Design review of a nanobody against an archaeal HicA toxin

The starting design is a nanobody (VHH) modelled with its three CDRs and part of its framework against a type II toxin-antitoxin system HicA family toxin from Methanocorpusculaceae archaeon Ag1. All structures are computer models, and effects on binding are predicted from those models rather than measured. Numbering runs sequentially along each chain.

Target, possibly one domain of the protein: MPVSKRKFAAVVQKKGFLEVRNRDHVIFVFTDAAGKPNAKIQTKMSHGTGNDISDRLLVFMAKQMKLGKKAELDKYIDCSISEAQYRTILRKQNFHV

Starting design: EVQLVESGGGTVQPGGSLRLSCEVSGTISRVYVMGWDRQAPGKQRELVATIKINGITRYADSVKGRFAISRDKDKNTVYLEMNNLKPEDTAVYYCDVWQPVSPDLDWRNSWGQGTQVTVSS

Co-folded model of the target and the binder:
């Protein structure tokens, strides 16, 4: 199933990401438990693409989000991986979140 | 440059209420996170509450259910409603904001001089 940019943005912002727009990109920056930005966990997409995120881009975004594989990002997007579970995954990788 | 001015502090009895305000001026770039920290004498500065530009809030466990953060996006003002105040809430309360320094690089945290809240019988 294709992942829409709108759905991706809505889901990740509910699960601890902050949406930051600049002229060329939309950047999603993860926040710590207090809600403060943590630039070590972020992912990007371009403004001028279609409504969907390609599978190839989702593979890269999964790595940037420290989820490893697209399948894990799909679980995060469909809510099989909660915000709390995602923070645990990051803490096991020694990120302070 | 960004300037933050906190107000609304004071002395109240236990169980009392206060409303803190923070006016942010001189903003060059968009403010993505606003919040309140506090520091009691002899203690480290600690989180109280944050609010993101999209309205999502976070609270320290010690203040959940008693404090409410809100913002007026039109005025770049953030508020902290403090209810059922306890002696352990006594501290200097600092307003802060987070702004990107550049599109992809770093974040700038700016804060004010603080406002004193004292809860004593």
């Amino acid at each position: 199933m294709p992942v829409s940019k709108r759905k991706f943005a809505a889901v990740v912002q509910k699960k601890g990401f902050l949406e930051v727009r600049n002229r060329d990109h939309v950047i999603f920056v993860f926040t710590d438990a207090a809600g403060k930005p943590n630039a070590k966990i972020q992912t990007k997409m371009s403004h001028g693409t279609g409504n969907d995120i390609s599978d190839r881009l989702l593979v890269f975004m999964a790595k940037q989000m420290k989820l490893g594989k697209k399948a894990e990002l799909d679980k995060y997007i469909d809510c099989s991986i909660s915000e709390a579970q995602y923070r645990t995954i990051l803490r096991k990788q020694n990120f302070h979140v | 440059e960004v300037q933050l001015v906190e107000s609304g502090g004071g002395t109240v009895q236990p169980g009392g209420s206060l409303r803190l305000s923070c006016e942010v001026s001189g903003t060059i770039s968009r403010v993505y996170v606003m919040g309140w920290d506090r520091q009691a004498p002899g203690k480290q500065r600690e989180l109280v509450a944050t609010i993101k530009i999209n309205g999502i809030t976070r609270y320290a466990d010690s203040v959940k259910g008693r404090f409410a953060i809100s913002r007026d996006k039109d005025k770049n003002t953030v508020y902290l409603e403090m209810n059922n105040l306890k002696p352990e809430d006594t501290a200097v309360y600092y307003c802060d904001v987070w702004q990107p320094v550049s599109p992809d690089l770093d974040w700038r945290n700016s804060w004010g001089q603080g406002t004193q809240v004292t809860v004593s019988s």

The binder's Y32, V33 and W107 cover a hydrophobic patch formed by target L18, V20, V29 and P37. Binder L47, T50 and W98 sit along the target loop from A34 to P37, while binder D37 and D96 form salt bridges with that loop's K36. In CDR2, K52 and N54 hydrogen-bond to target T31 and Q13, and R58 pairs with target E83, close to the like-charged R87. Each mutant is built on and compared with the reference, the best design so far.

R58S/P103I ranks lower than the starting design. Serine gives up the arginine's salt bridge with target E83 and its packing on A34, making a hydrogen bond to the A33 backbone instead. I103 gains contact with target I27, but binder D37, T50 and D96 lose their hold on K36. The lost charge pairs plausibly outweigh the gains, though neither change is tested alone.

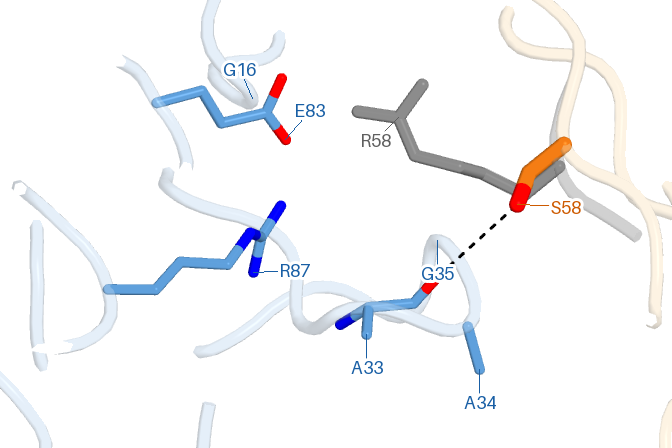
R58S near target A33, A34, E83 and R87, with the old side chain gray, the new one orange and target residues blue. In every panel, a dashed line is a polar contact in that particular model; the description keeps to bonds found in a majority of the models.

Y32K/N54S is predicted to destabilize the complex severely. The mutant has no reliable docked structure, so only the old contacts can be read: Y32 in CDR1 rested on target V20, and N54 bonded to Q13. Either loss could matter.

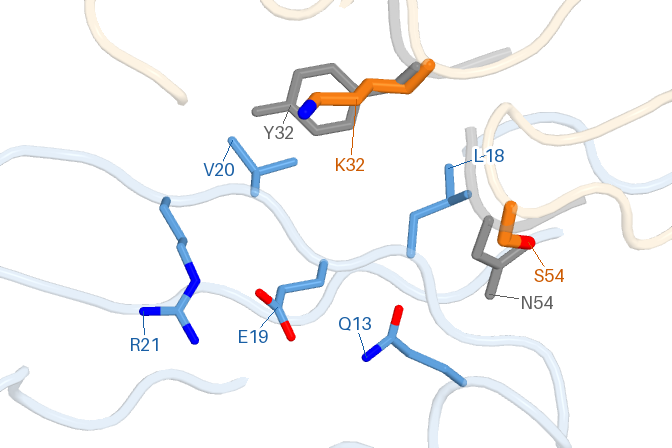
Y32K/N54S with target Q13, L18 and V20.

P103S leaves the ranking essentially unchanged. Neither proline nor serine at this CDR3 position touches the target consistently. Neighbouring D104 gains packing on target I27 and binder D96 loses its salt bridge with K36, which suggests that bridge is not decisive. The starting design remains the reference.

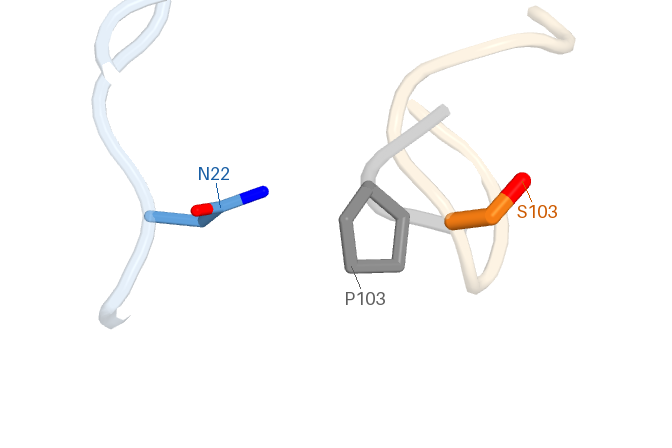
P103S near target N22.

Y32K on its own comes out far behind in the prediction, again with no dependable binding pose. This change is therefore enough to account for the earlier result with N54S. A flexible, charged lysine is probably a poor substitute for an aromatic ring lying against target V20.

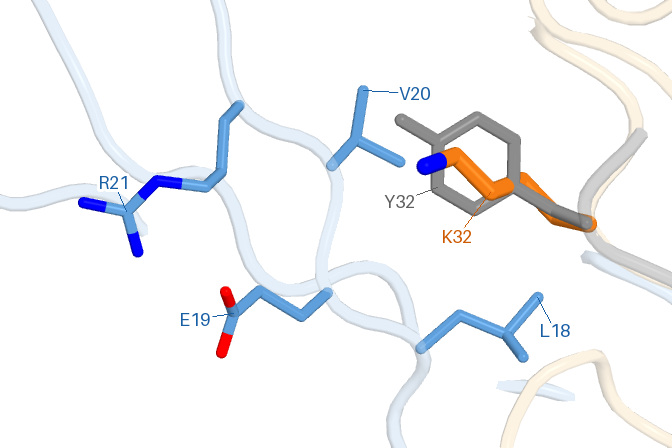
Y32K beside target L18, E19, V20 and R21.

Y32R/D104L ranks much lower, and its position on the target is uncertain. Binder D104 only grazed target Q42, whereas Y32 had firm contact with V20. Given the lysine result, arginine is the likelier cause, bringing a positive charge to the same hydrophobic surface.

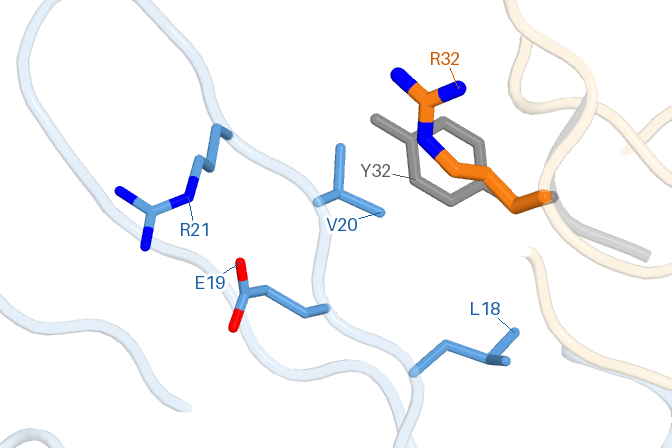
Y32R beside target L18, V20 and R21.

Y32R/L105I is also predicted to bind far more weakly, with no well-defined complex. L105 in CDR3 made only glancing contact with target A39, and isoleucine preserves its hydrophobic character. Suspicion falls again on the loss of Y32, although the effect of L105I cannot be separated.

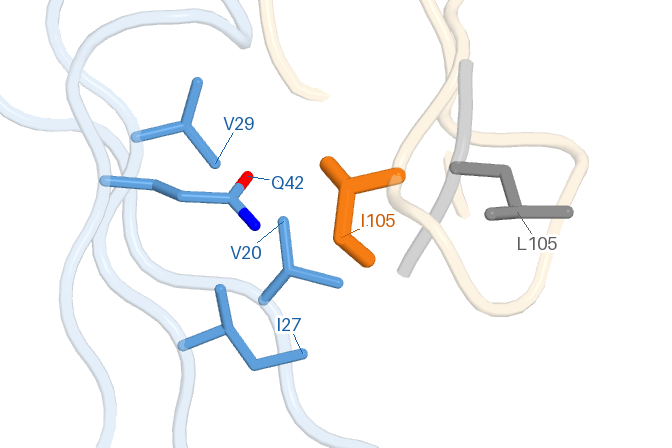
L105I near target V20, I27, V29 and Q42.

With V33L, the design falls far behind the reference in the prediction and cannot be placed reliably. The binder's valine fitted against target L18 and P37. Leucine is hydrophobic too, but longer and branched further out, so the result suggests a snug site where shape matters.

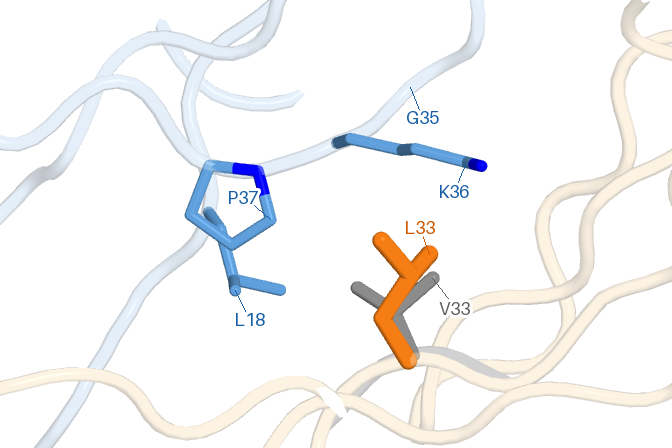
V33L among target L18, G35, K36 and P37.

T50Q/I53Y is predicted to destabilize the complex strongly, leaving no trustworthy pose. Binder T50 hydrogen-bonded to the backbone of target A34 and lay against K36, while I53 had no lasting contact. A longer glutamine may be unable to make that close bond, but the bulky tyrosine could also disturb CDR2.

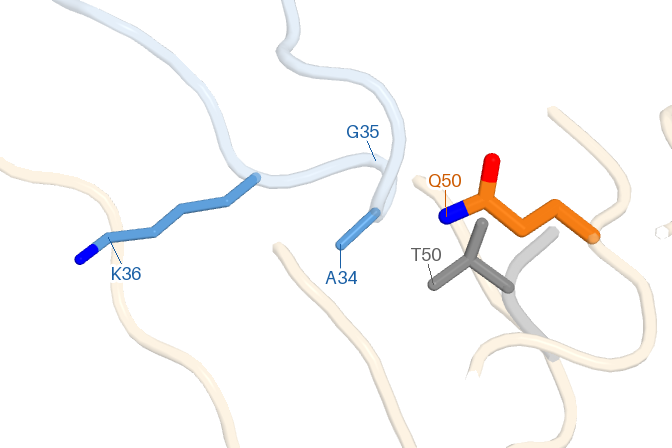
T50Q against target A34, G35 and K36.

I53L/D104T comes out behind in the prediction. Neither new residue holds a contact, and the faint one between D104 and target Q42 disappears. Binder K52 also loses its hydrogen bond and packing with target T31, perhaps because the change next door shifts CDR2.

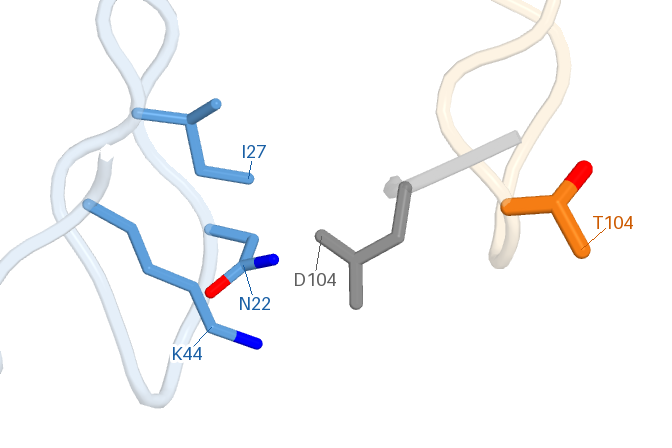
D104T near target N22, I27 and K44.

K52L/N54S/D104A is predicted to bind more tightly and becomes the reference. Leucine keeps the lysine's packing on target L18 and trades T31 for G35. S54 merely brushes target Q13, A104 has no steady partner, and binder I56 now rests on target K14. Binder D37 and T50 lose their contacts with K36, so the gain comes despite fewer polar interactions. An uncharged, hydrophobic side chain beside L18 is an appealing explanation, but the credit belongs to the three changes together.

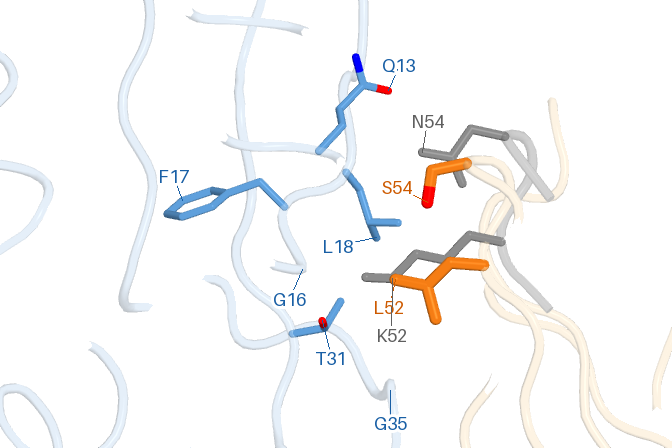
K52L/N54S with target Q13, L18, T31 and G35.

Y32F/S54D/L105E ranks far below the new reference, and no convincing pose emerges. In that reference Y32 lies on both target L18 and V20, S54 skims Q13, and L105 skims A39 and Q42. Phenylalanine keeps the ring but drops the hydroxyl, while the other changes add negative charge at the rim. This mutant cannot show which is responsible.

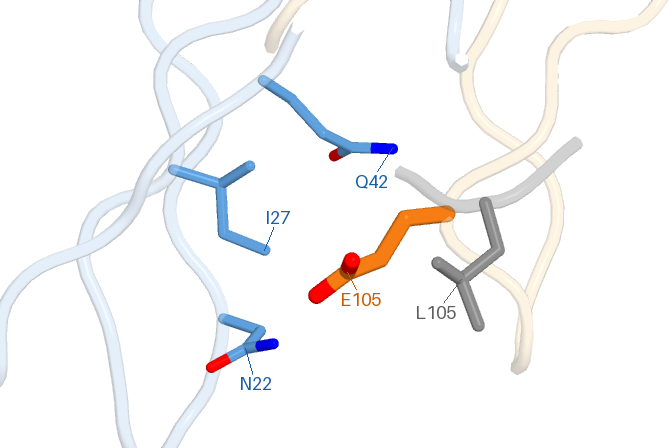
L105E near target N22, I27 and Q42.

L52Q/I53T/W98H is predicted to bind much more weakly. Q52 keeps target L18 but loses G35, T53 loses a slight touch on L18, and H98 still lies on K36 and P37 with a smaller ring. Binder Y32 comes off target L18 and V20, and I56 leaves K14. New packing of binder V31 on V20 and a restored salt bridge from D37 to K36 do not compensate. The more polar side chains probably loosen the hydrophobic fit as a whole.

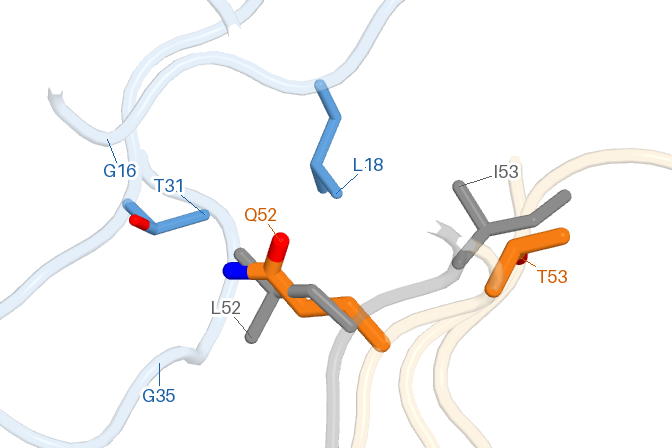
L52Q/I53T with target G16, L18, T31 and G35.

For Y32I, the prediction is a sharply destabilized complex with no settled pose. Isoleucine carries no charge, so charge alone cannot explain the sensitivity of this position. Target L18 and V20 seem to need something more specific to tyrosine, such as its flat shape, reach or hydroxyl.

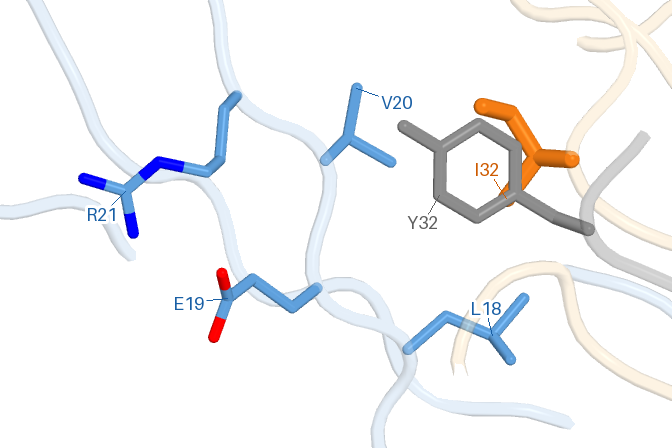
Y32I beside target L18, V20 and R21.

R58W ranks much lower and yields no credible docking. The binder's arginine rested on target A34 and paired with E83. Tryptophan removes the repulsion from target R87, but also removes the salt bridge and adds rigid bulk. Together with the serine mutant, this suggests that reaching E83 is worth the nearby like charge.

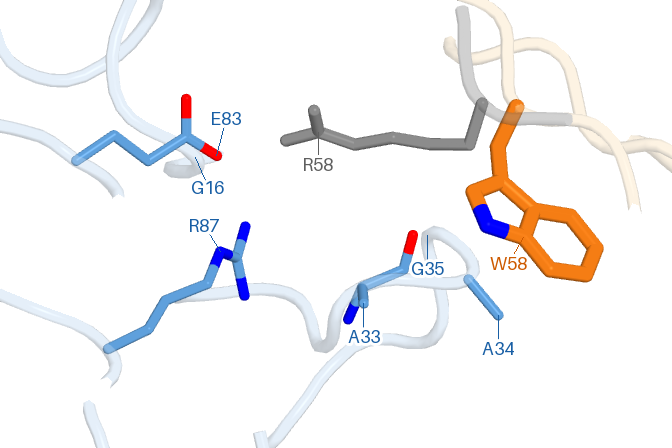
R58W near target A34, E83 and R87.

P103S, now made on the K52L/N54S/D104A background, comes out ahead in the prediction and is carried forward. Neither residue engages the target steadily, so contacts do not explain the gain. Serine may free the CDR3 backbone in a way that helps only in this setting, since the same change was neutral earlier.

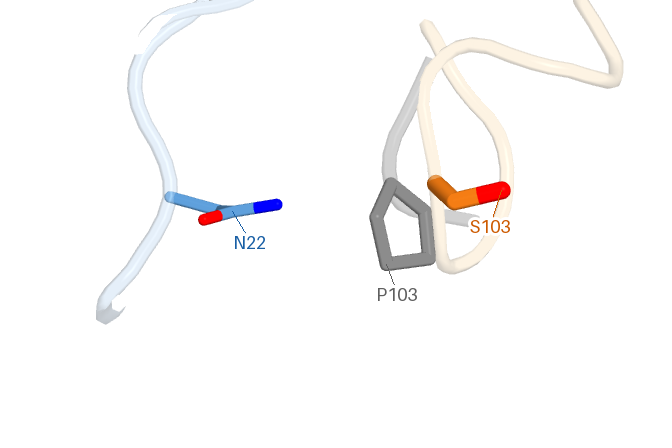
P103S near target N22.

I56L/L105S is predicted to stabilize the complex and becomes the reference. S105 forms a hydrogen bond with target Q42, which leucine only brushed. L56 exchanges the isoleucine's packing on target K14 for light contact with Q13, K14 and G16, and binder L52 shifts from G35 to G16. A small hydroxyl side chain suits the glutamine's amide and may explain the gain, though the two changes are not separated.

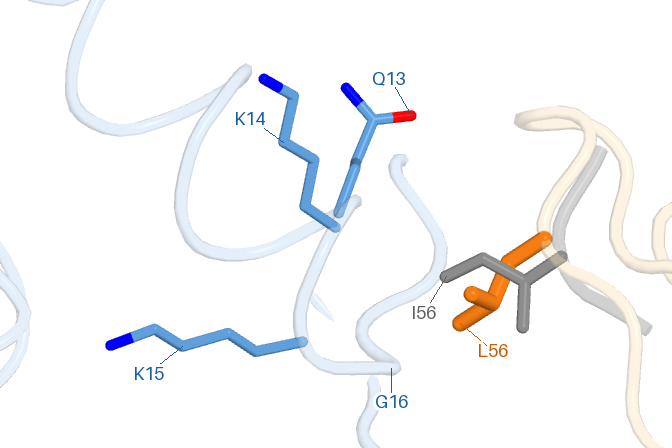
I56L beside target Q13, K14, K15 and G16.

The best design overall carries K52L/N54S/I56L/P103S/D104A/L105S. It ranks far higher than the start, with a confidently modelled interface in which A104 now packs on target V20 and I27.

Final design: EVQLVESGGGTVQPGGSLRLSCEVSGTISRVYVMGWDRQAPGKQRELVATILISGLTRYADSVKGRFAISRDKDKNTVYLEMNNLKPEDTAVYYCDVWQPVSSASDWRNSWGQGTQVTVSS

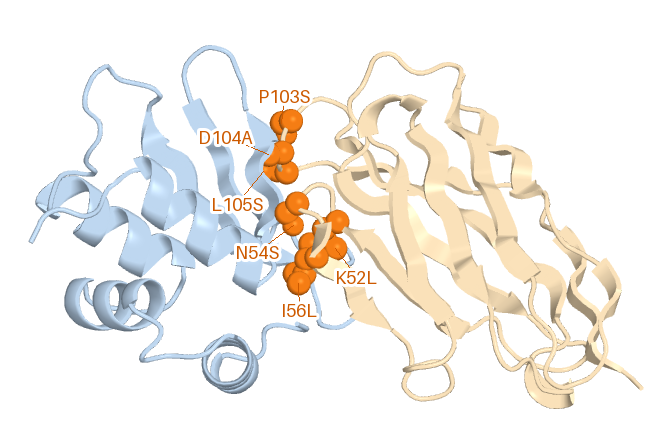
The final complex, with the target pale blue, the binder pale orange and side chains that differ from the start as orange spheres.

Against this target, the predictions favor a closely fitted hydrophobic cover over L18, V20, V29 and P37. On the binder, that means tyrosine at 32, valine at 33 and the untested but centrally placed W107, with leucine at 52 beside target G16 and L18. Binder L47, T50 and W98 hold the target loop from A34 to P37, with the short threonine bonding to its backbone. Arginine at 58 supplies the salt bridge to target E83, whereas the starting salt bridges to K36 appear dispensable.

The room for improvement lies in CDR2 and CDR3, where the favored combination has leucine at 56 and small residues at 54 and 103 to 105, including a serine that bonds to target Q42. Most of these were changed in groups, so their individual value is uncertain. The predictions argue against charged or aliphatic replacements for Y32, a longer side chain at 33, removing the arginine at 58, and making positions 52, 53 and 98 more polar together.